Scientist: The target is a ferrous iron transporter FeoA-like domain-containing protein from Thermococci.

Target sequence: MLKLSDFIPLTMLREGETGVVVDIQSGVNARGKLLSMGITPGVRVRMIKSRKPGPVIIGIGSSKIALGWGIASKIIVRRE

Starting antibody Fv, numbered sequentially along each chain: VH: EVQLQQSGAELVRAGSSVKMSCKASGYTSTSNVANWVKQRPGQGLEWIGYINTKKGETKYNEKFKGKTTLTVDKSSSTAYMQLRSLTSEDSAVYFCARPRRPPLPFLFYYWGQGTTLTVSS VL: DIQMTQTTSSLSASLGDRVTISCRASQDIDGHLNWYQQKPDGTVKLLIYYASILQSGVPSRFSGSGSGTDYSLTISNLEQEDIATYFCQQLYDVPATFGGGTKLEIK

Colleague: The structures and outcomes here all come from a structural model, so they are plausible but untested predictions.

Scientist: How does the VH R101F/P105M candidate fare against the target, compared with the starting sequence?

Colleague: It is predicted to fare worse. In CDR-H3, VH Arg101 forms a salt bridge with target Asp23, whereas phenylalanine only packs against Asp23 and Val22. VH Pro105 rests on target Leu4, which methionine hardly reaches. VH Arg100 gains a hydrogen bond to target Gln25, but that apparently does not compensate, and either mutation could be responsible.

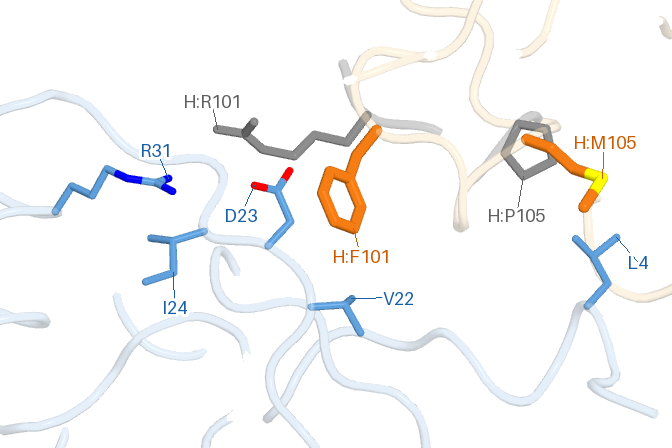
VH R101F/P105M near target Leu4, Val22 and Asp23, with old side chains gray, new ones orange and target residues blue. Here and below, any dashes link polar atoms that lie close in one sampled model; the text follows the consensus of the predictions, so the two can differ.

Scientist: Does VL D30N/Y50R damage binding?

Colleague: It does; predicted binding suffers badly, and the model cannot place the antibody with confidence. In the parent sequence, VL Asp30 in CDR-L1 pairs with target Arg79, a salt bridge that neutral asparagine cannot make. VL Tyr50 in CDR-L2 hydrogen-bonds to the backbone of target Phe7 and lies against Ile8, Pro9 and Met12. That greasy patch probably suits a ring better than a charged arginine.

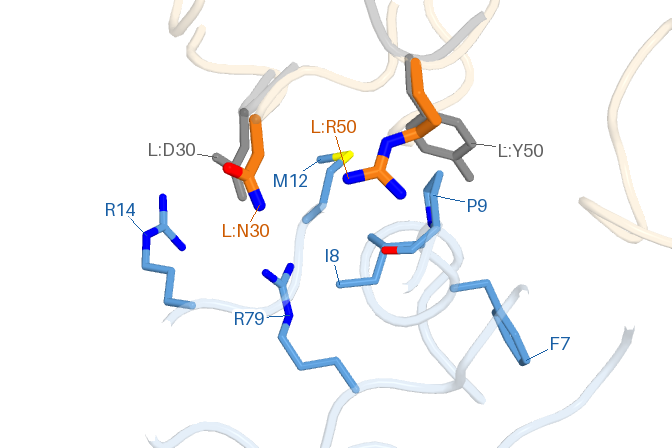
VL D30N/Y50R overlaid on the parent's pose, near target Phe7, Pro9, Met12 and Arg79.

Scientist: Does VH R101V with VL Y49T make a better or a worse binder?

Colleague: A far better one, by prediction, and it becomes the parent sequence. VH Val101 still packs on target Asp23 without the salt bridge, so that pairing is dispensable here. In the framework, VL Tyr49 only grazes target Ser73 and Lys74, while the smaller threonine hydrogen-bonds to Gln25. VL Gln55 now bonds to Gln25 too, VL Ile53 packs on Lys74, and VH Pro103 reaches Val22.

Some contacts go, including the VL Asp30 salt bridge and the packing of VH Pro105 on target Leu4. The two smaller side chains may let the antibody settle differently, though their contributions cannot be separated.

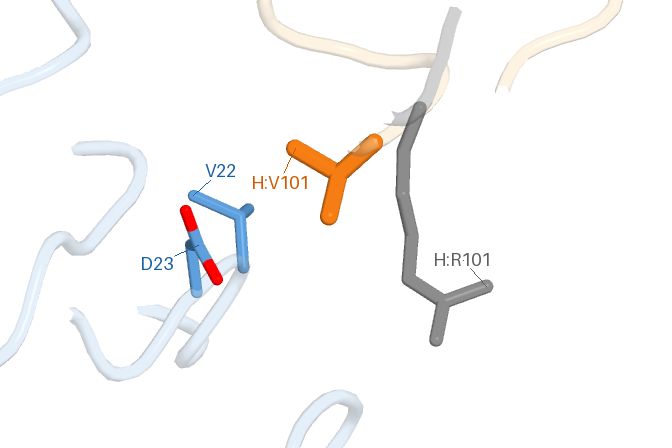
VH R101V near target Val22 and Asp23, with the earlier binder overlaid on the candidate's pose.

Scientist: Is VH L104T with VL I53W worth pursuing?

Colleague: No, it is predicted to bind far worse, with no reliable pose. VH Leu104 in CDR-H3 covers target Phe7, Val22, Asp23 and Ile76, a largely hydrophobic surface that the shorter, polar threonine would probably fill poorly. Tryptophan may also be too bulky where VL Ile53 meets target Lys74.

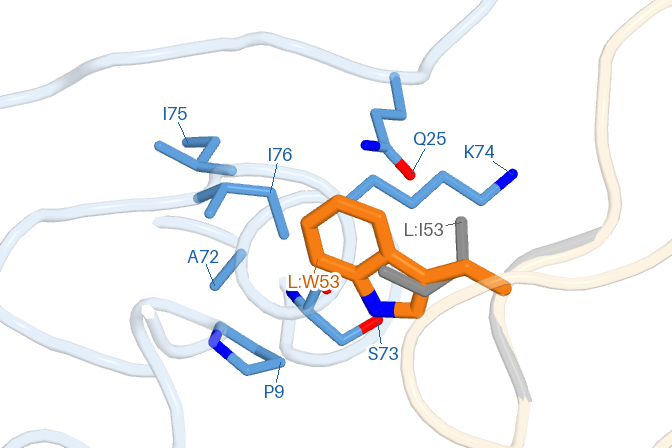
VL I53W overlaid on the parent's pose, near target Gln25, Ser73 and Lys74.

Scientist: How does VL H32M/I53A compare with the parent sequence?

Colleague: It fares worse in the model. VL His32 in CDR-L1 packs on target Ser5 and hydrogen-bonds to the Phe7 backbone. Methionine keeps the packing but cannot supply that bond. VL Ala53 gives up the packing on target Lys74 and just brushes Gln25 and Ser73. A new backbone hydrogen bond from VL Leu54 to Lys74 is apparently too little to offset these losses.

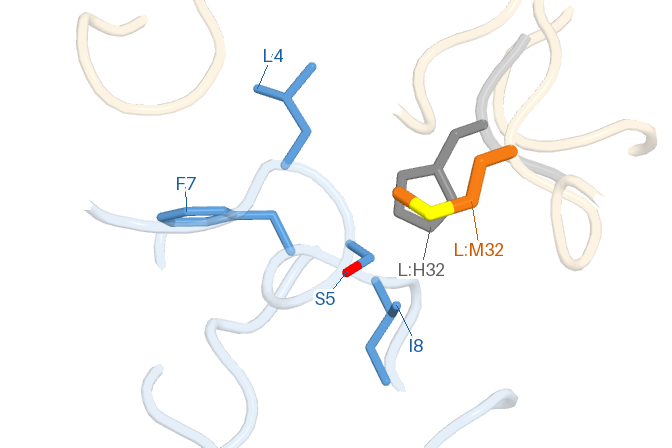
VL H32M beside target Leu4, Ser5, Phe7 and Ile8.

Scientist: Does VH P103N with VL I53L harm binding?

Colleague: It does; binding is expected to suffer. VH Asn103 touches target Phe7 and Val22 as the proline does, though it is more polar and leaves CDR-H3 less constrained. VL Leu53 packs on target Pro9 and Ser73 instead of Lys74, and VL Gln55 loses its hydrogen bond to Gln25. That lost bond may matter, but I cannot trace it to one mutation.

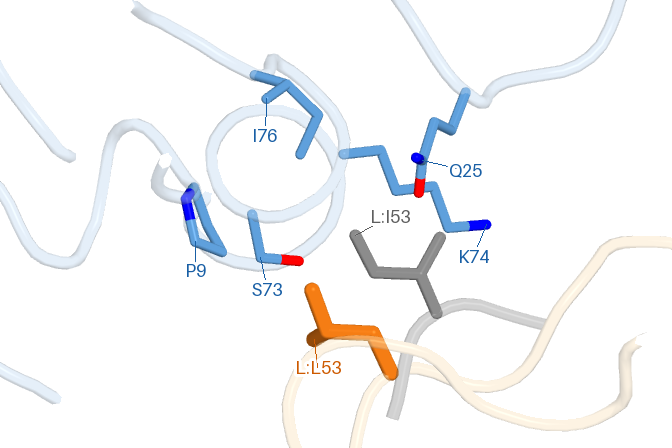
VL I53L near target Pro9, Gln25, Ser73 and Lys74.

Scientist: Does VL L54Y give a better or a worse binder?

Colleague: Neither; predicted binding stays comparable, and the parent sequence stands. VL Leu54 in CDR-L2 scarcely touches target Gln25, and tyrosine only skims Gln25 and Lys74. VL Ile53 picks up target Pro9, but the added ring itself seems too peripheral to help.

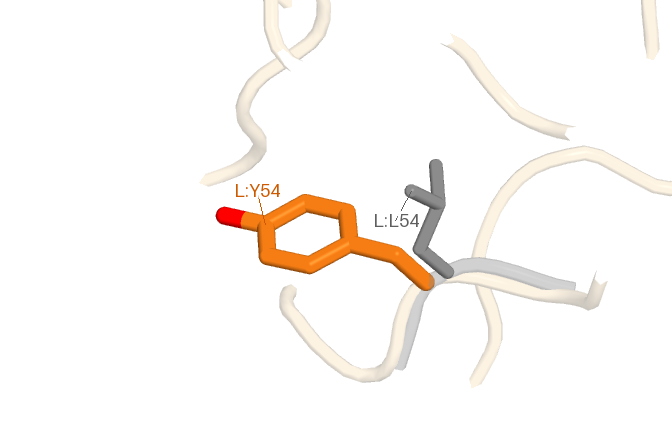
VL L54Y, with no target residue near enough to be drawn.

Scientist: Is VH F106L with VL Y50R worth taking further?

Colleague: No, its predicted binding is far worse, and its placement is uncertain. VH Phe106 in CDR-H3 packs on target Leu4, and leucine would offer less surface there. In this parent sequence, VL Tyr50 lies against target Phe7, Pro9 and Ile76 while bonding to the Phe7 backbone. Y50R recurs with a different partner, which casts suspicion on it without clearing F106L.

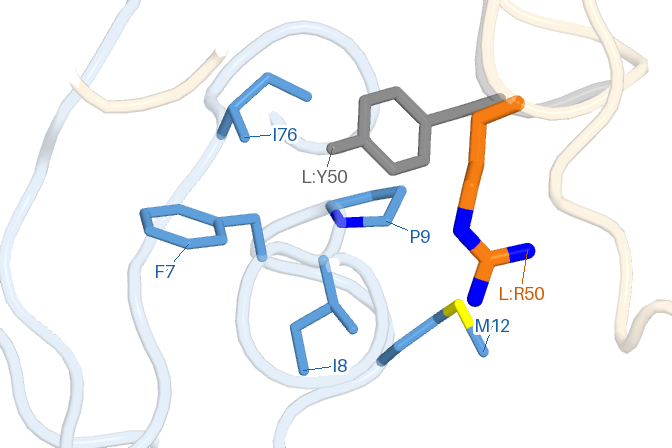
VL Y50R near target Phe7, Pro9, Met12 and Ile76.

Scientist: How does the VL I53W/D93F candidate fare?

Colleague: Far worse, the model predicts, and again no dependable pose emerges. VL Asp93 in CDR-L3 has only a glancing contact with target Leu4, whereas VL Ile53 packs on Lys74. Both candidates carrying I53W lose their pose, which suggests the large indole does not fit there, although neither tests it alone.

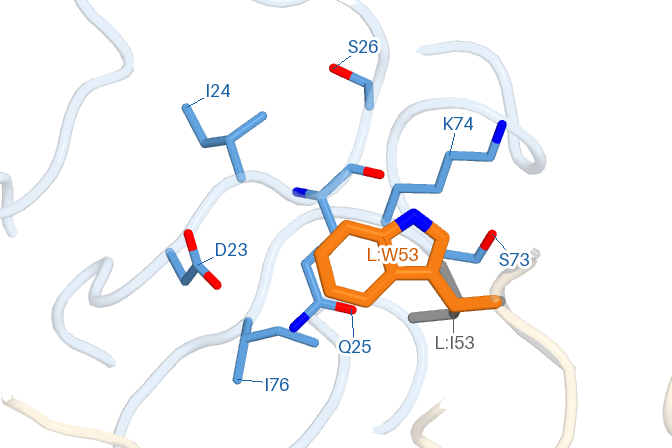
VL I53W overlaid on the parent's pose, near target Gln25, Ser73, Lys74 and Ile76.

Scientist: Does VL Y50R/L91V damage binding?

Colleague: Yes, predicted binding suffers greatly. VL Arg50 lies on target Pro9 and Met12, losing the tyrosine's packing on Phe7 and Ile76 and its backbone hydrogen bond. VL His32 loses its own bond to the Phe7 backbone, and VL Val94 leaves target Leu4. VL position 91 in CDR-L3 merely grazes Leu4 as leucine or valine, so losing the tyrosine is the likelier cause.

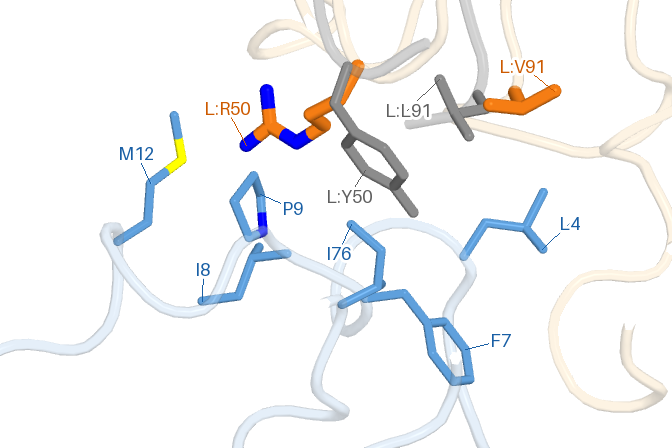
VL Y50R/L91V near target Leu4, Phe7, Pro9, Met12 and Ile76.

Scientist: Is the binder better or worse with VH R100M and VL V94I?

Colleague: Worse, according to the prediction. In the parent sequence, VH Arg100 in CDR-H3 forms a salt bridge with target Asp23, despite sitting near the like charge of target Arg31. Methionine makes no lasting contact. VL position 94 in CDR-L3 packs on target Leu4 with either side chain, so the lost salt bridge is the more probable explanation.

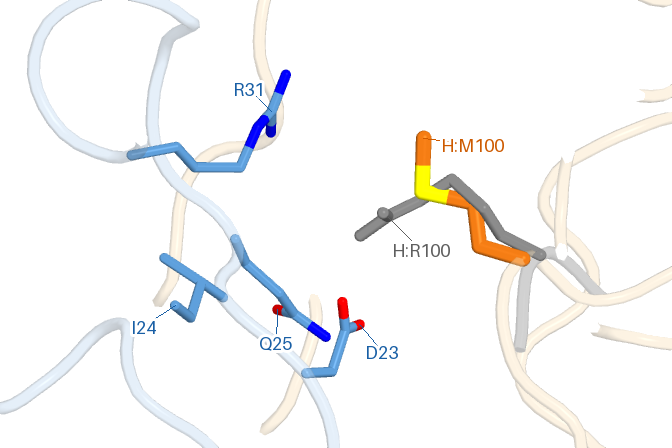
VH R100M near target Asp23, Gln25 and Arg31.

Scientist: Is VL Y92W worth pursuing?

Colleague: Not for binding, which is predicted to be about unchanged, so it is not kept. Tyrosine and tryptophan at this CDR-L3 position both rest on target Ser5. A small serine presumably offers little extra surface for a larger ring.

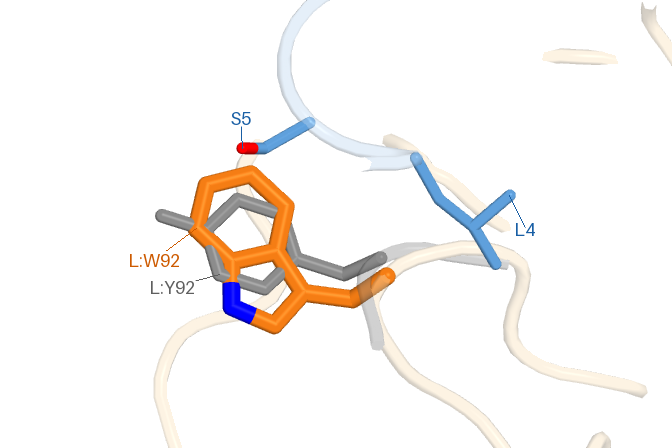
VL Y92W beside target Leu4 and Ser5.

Scientist: How does VH P105L with VL G31I fare against the parent sequence?

Colleague: It is predicted to fare better and becomes the new parent sequence. Neither VH Pro105 nor VL Gly31 holds a steady target contact beforehand. VL Ile31 in CDR-L1 now packs on target Pro9 and Met12, while VH Leu105 just reaches Leu4. VL Ile53 also gains Pro9, though VL Val94 loses its packing on Leu4. Covering the hydrophobic patch with isoleucine looks like the main benefit, but the mutations are only seen together.

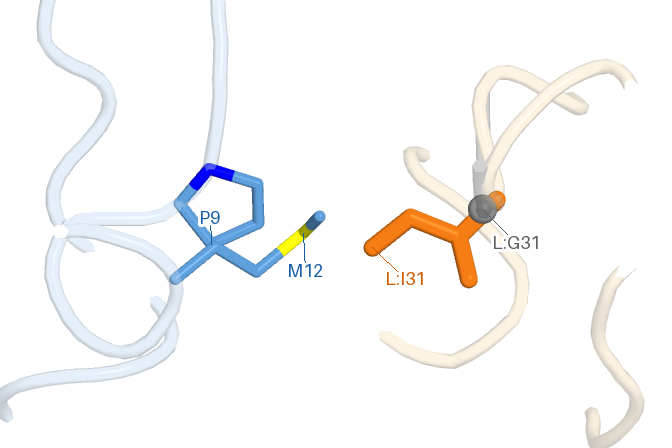
VL G31I beside target Pro9 and Met12.

Scientist: Does VH P103E with VL V94L hurt binding?

Colleague: It doesn't; predicted binding is stable, and the parent sequence stays. VH Glu103 packs on target Phe7 as the proline does, and VL Leu94 has only the faint contact with Leu4 that valine has. Proline therefore seems not to be essential at VH position 103.

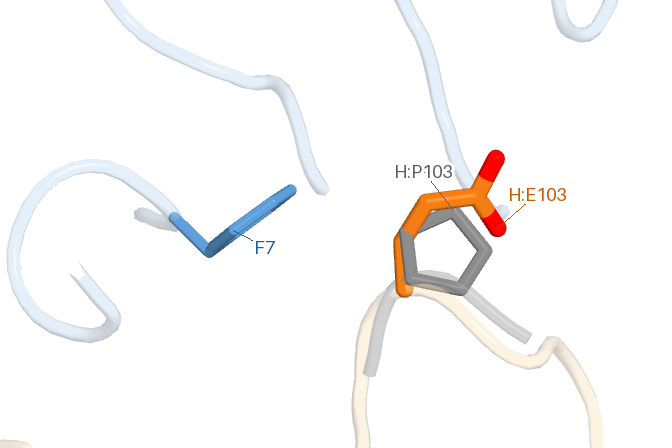
VH P103E beside target Phe7.

Scientist: Does VL A96V make a better or a worse binder?

Colleague: A better one in the model, and it is carried forward. VL Ala96 in CDR-L3 has no steady target contact, and valine only brushes target Leu4. Around it, VL Val94 packs on Leu4 again and VH Tyr109 hydrogen-bonds to target Gln25. VH Arg100 loses a bond to the target Ile24 backbone but also its closeness to Arg31, and VL Ile53 leaves Pro9. This single mutation earns the credit, probably by adjusting how the loops sit, since its own contact is so slight.

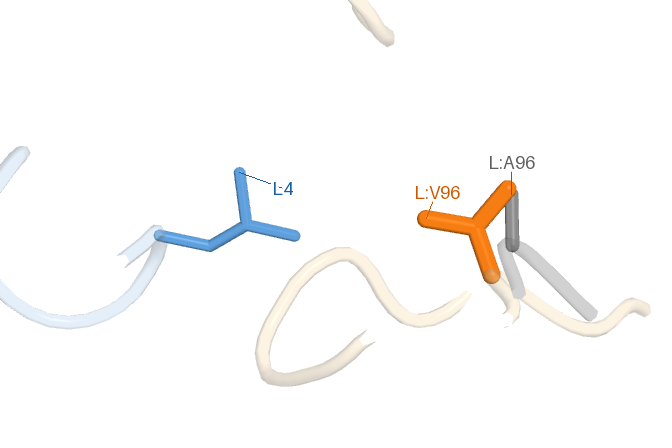
VL A96V near target Leu4.

Scientist: Is VL H32Y/Y50N worth pursuing?

Colleague: No, it is expected to bind far worse. VL Tyr32 packs on target Ser5 and Ile8 and bonds to the backbone of Ser5, where histidine bonds to that of Phe7. VL Asn50 keeps only target Pro9, giving up Phe7 and Ile76. VL Ile31 also loses Pro9, VL Tyr92 loses Ser5, and VH Tyr109 loses its bond to Gln25. Asparagine, like arginine, seems a poor substitute for the ring at VL position 50, though H32Y may contribute.

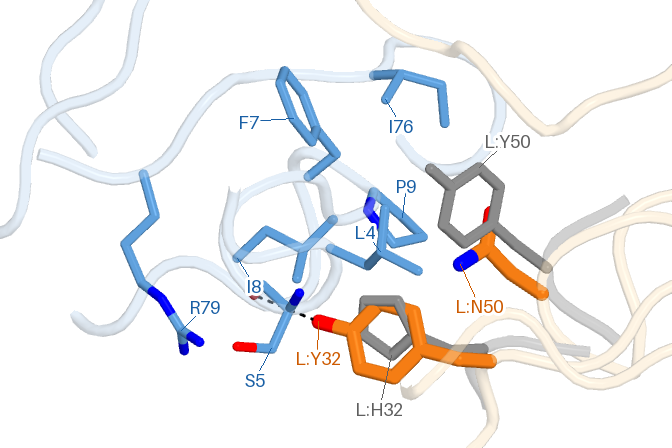
VL H32Y/Y50N near target Ser5, Phe7, Ile8, Pro9 and Ile76.

Scientist: Which design is best overall?

Colleague: The one carrying VH R101V/P105L and VL G31I/Y49T/A96V. It is predicted to bind far better than the start, and its interface is modelled with confidence.

Its sequence is: VH: EVQLQQSGAELVRAGSSVKMSCKASGYTSTSNVANWVKQRPGQGLEWIGYINTKKGETKYNEKFKGKTTLTVDKSSSTAYMQLRSLTSEDSAVYFCARPRVPPLLFLFYYWGQGTTLTVSS VL: DIQMTQTTSSLSASLGDRVTISCRASQDIDIHLNWYQQKPDGTVKLLITYASILQSGVPSRFSGSGSGTDYSLTISNLEQEDIATYFCQQLYDVPVTFGGGTKLEIK

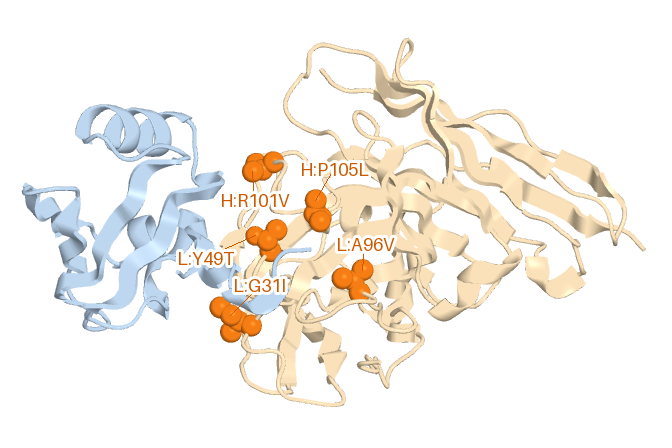
The whole final complex, with the target pale blue, the binder pale orange and side chains that differ from the start as orange spheres.

Scientist: What does this target want from a binder?

Colleague: The predictions favor hydrophobic cover for its Phe7, Pro9, Met12, Val22 and Ile76, supplied chiefly by the aromatic VL Tyr50 and the aliphatic VH Leu104 and VL Ile31. VH Phe106 and VL Val94 cover target Leu4, with VL Val96 nearby. Around this core, they favor a positive VH Arg100 and a compact VH Val101 at target Asp23, VL His32 bonding to the Phe7 backbone, and polar partners for Gln25 in VL Thr49, VL Gln55 and VH Tyr109.

They argue against arginine or asparagine at VL position 50, against replacing VL Ile53, especially with tryptophan, and against giving up VH Arg100 or Leu104, though all these warnings come from paired mutations. Larger rings at VL positions 54 and 92 bring no predicted gain.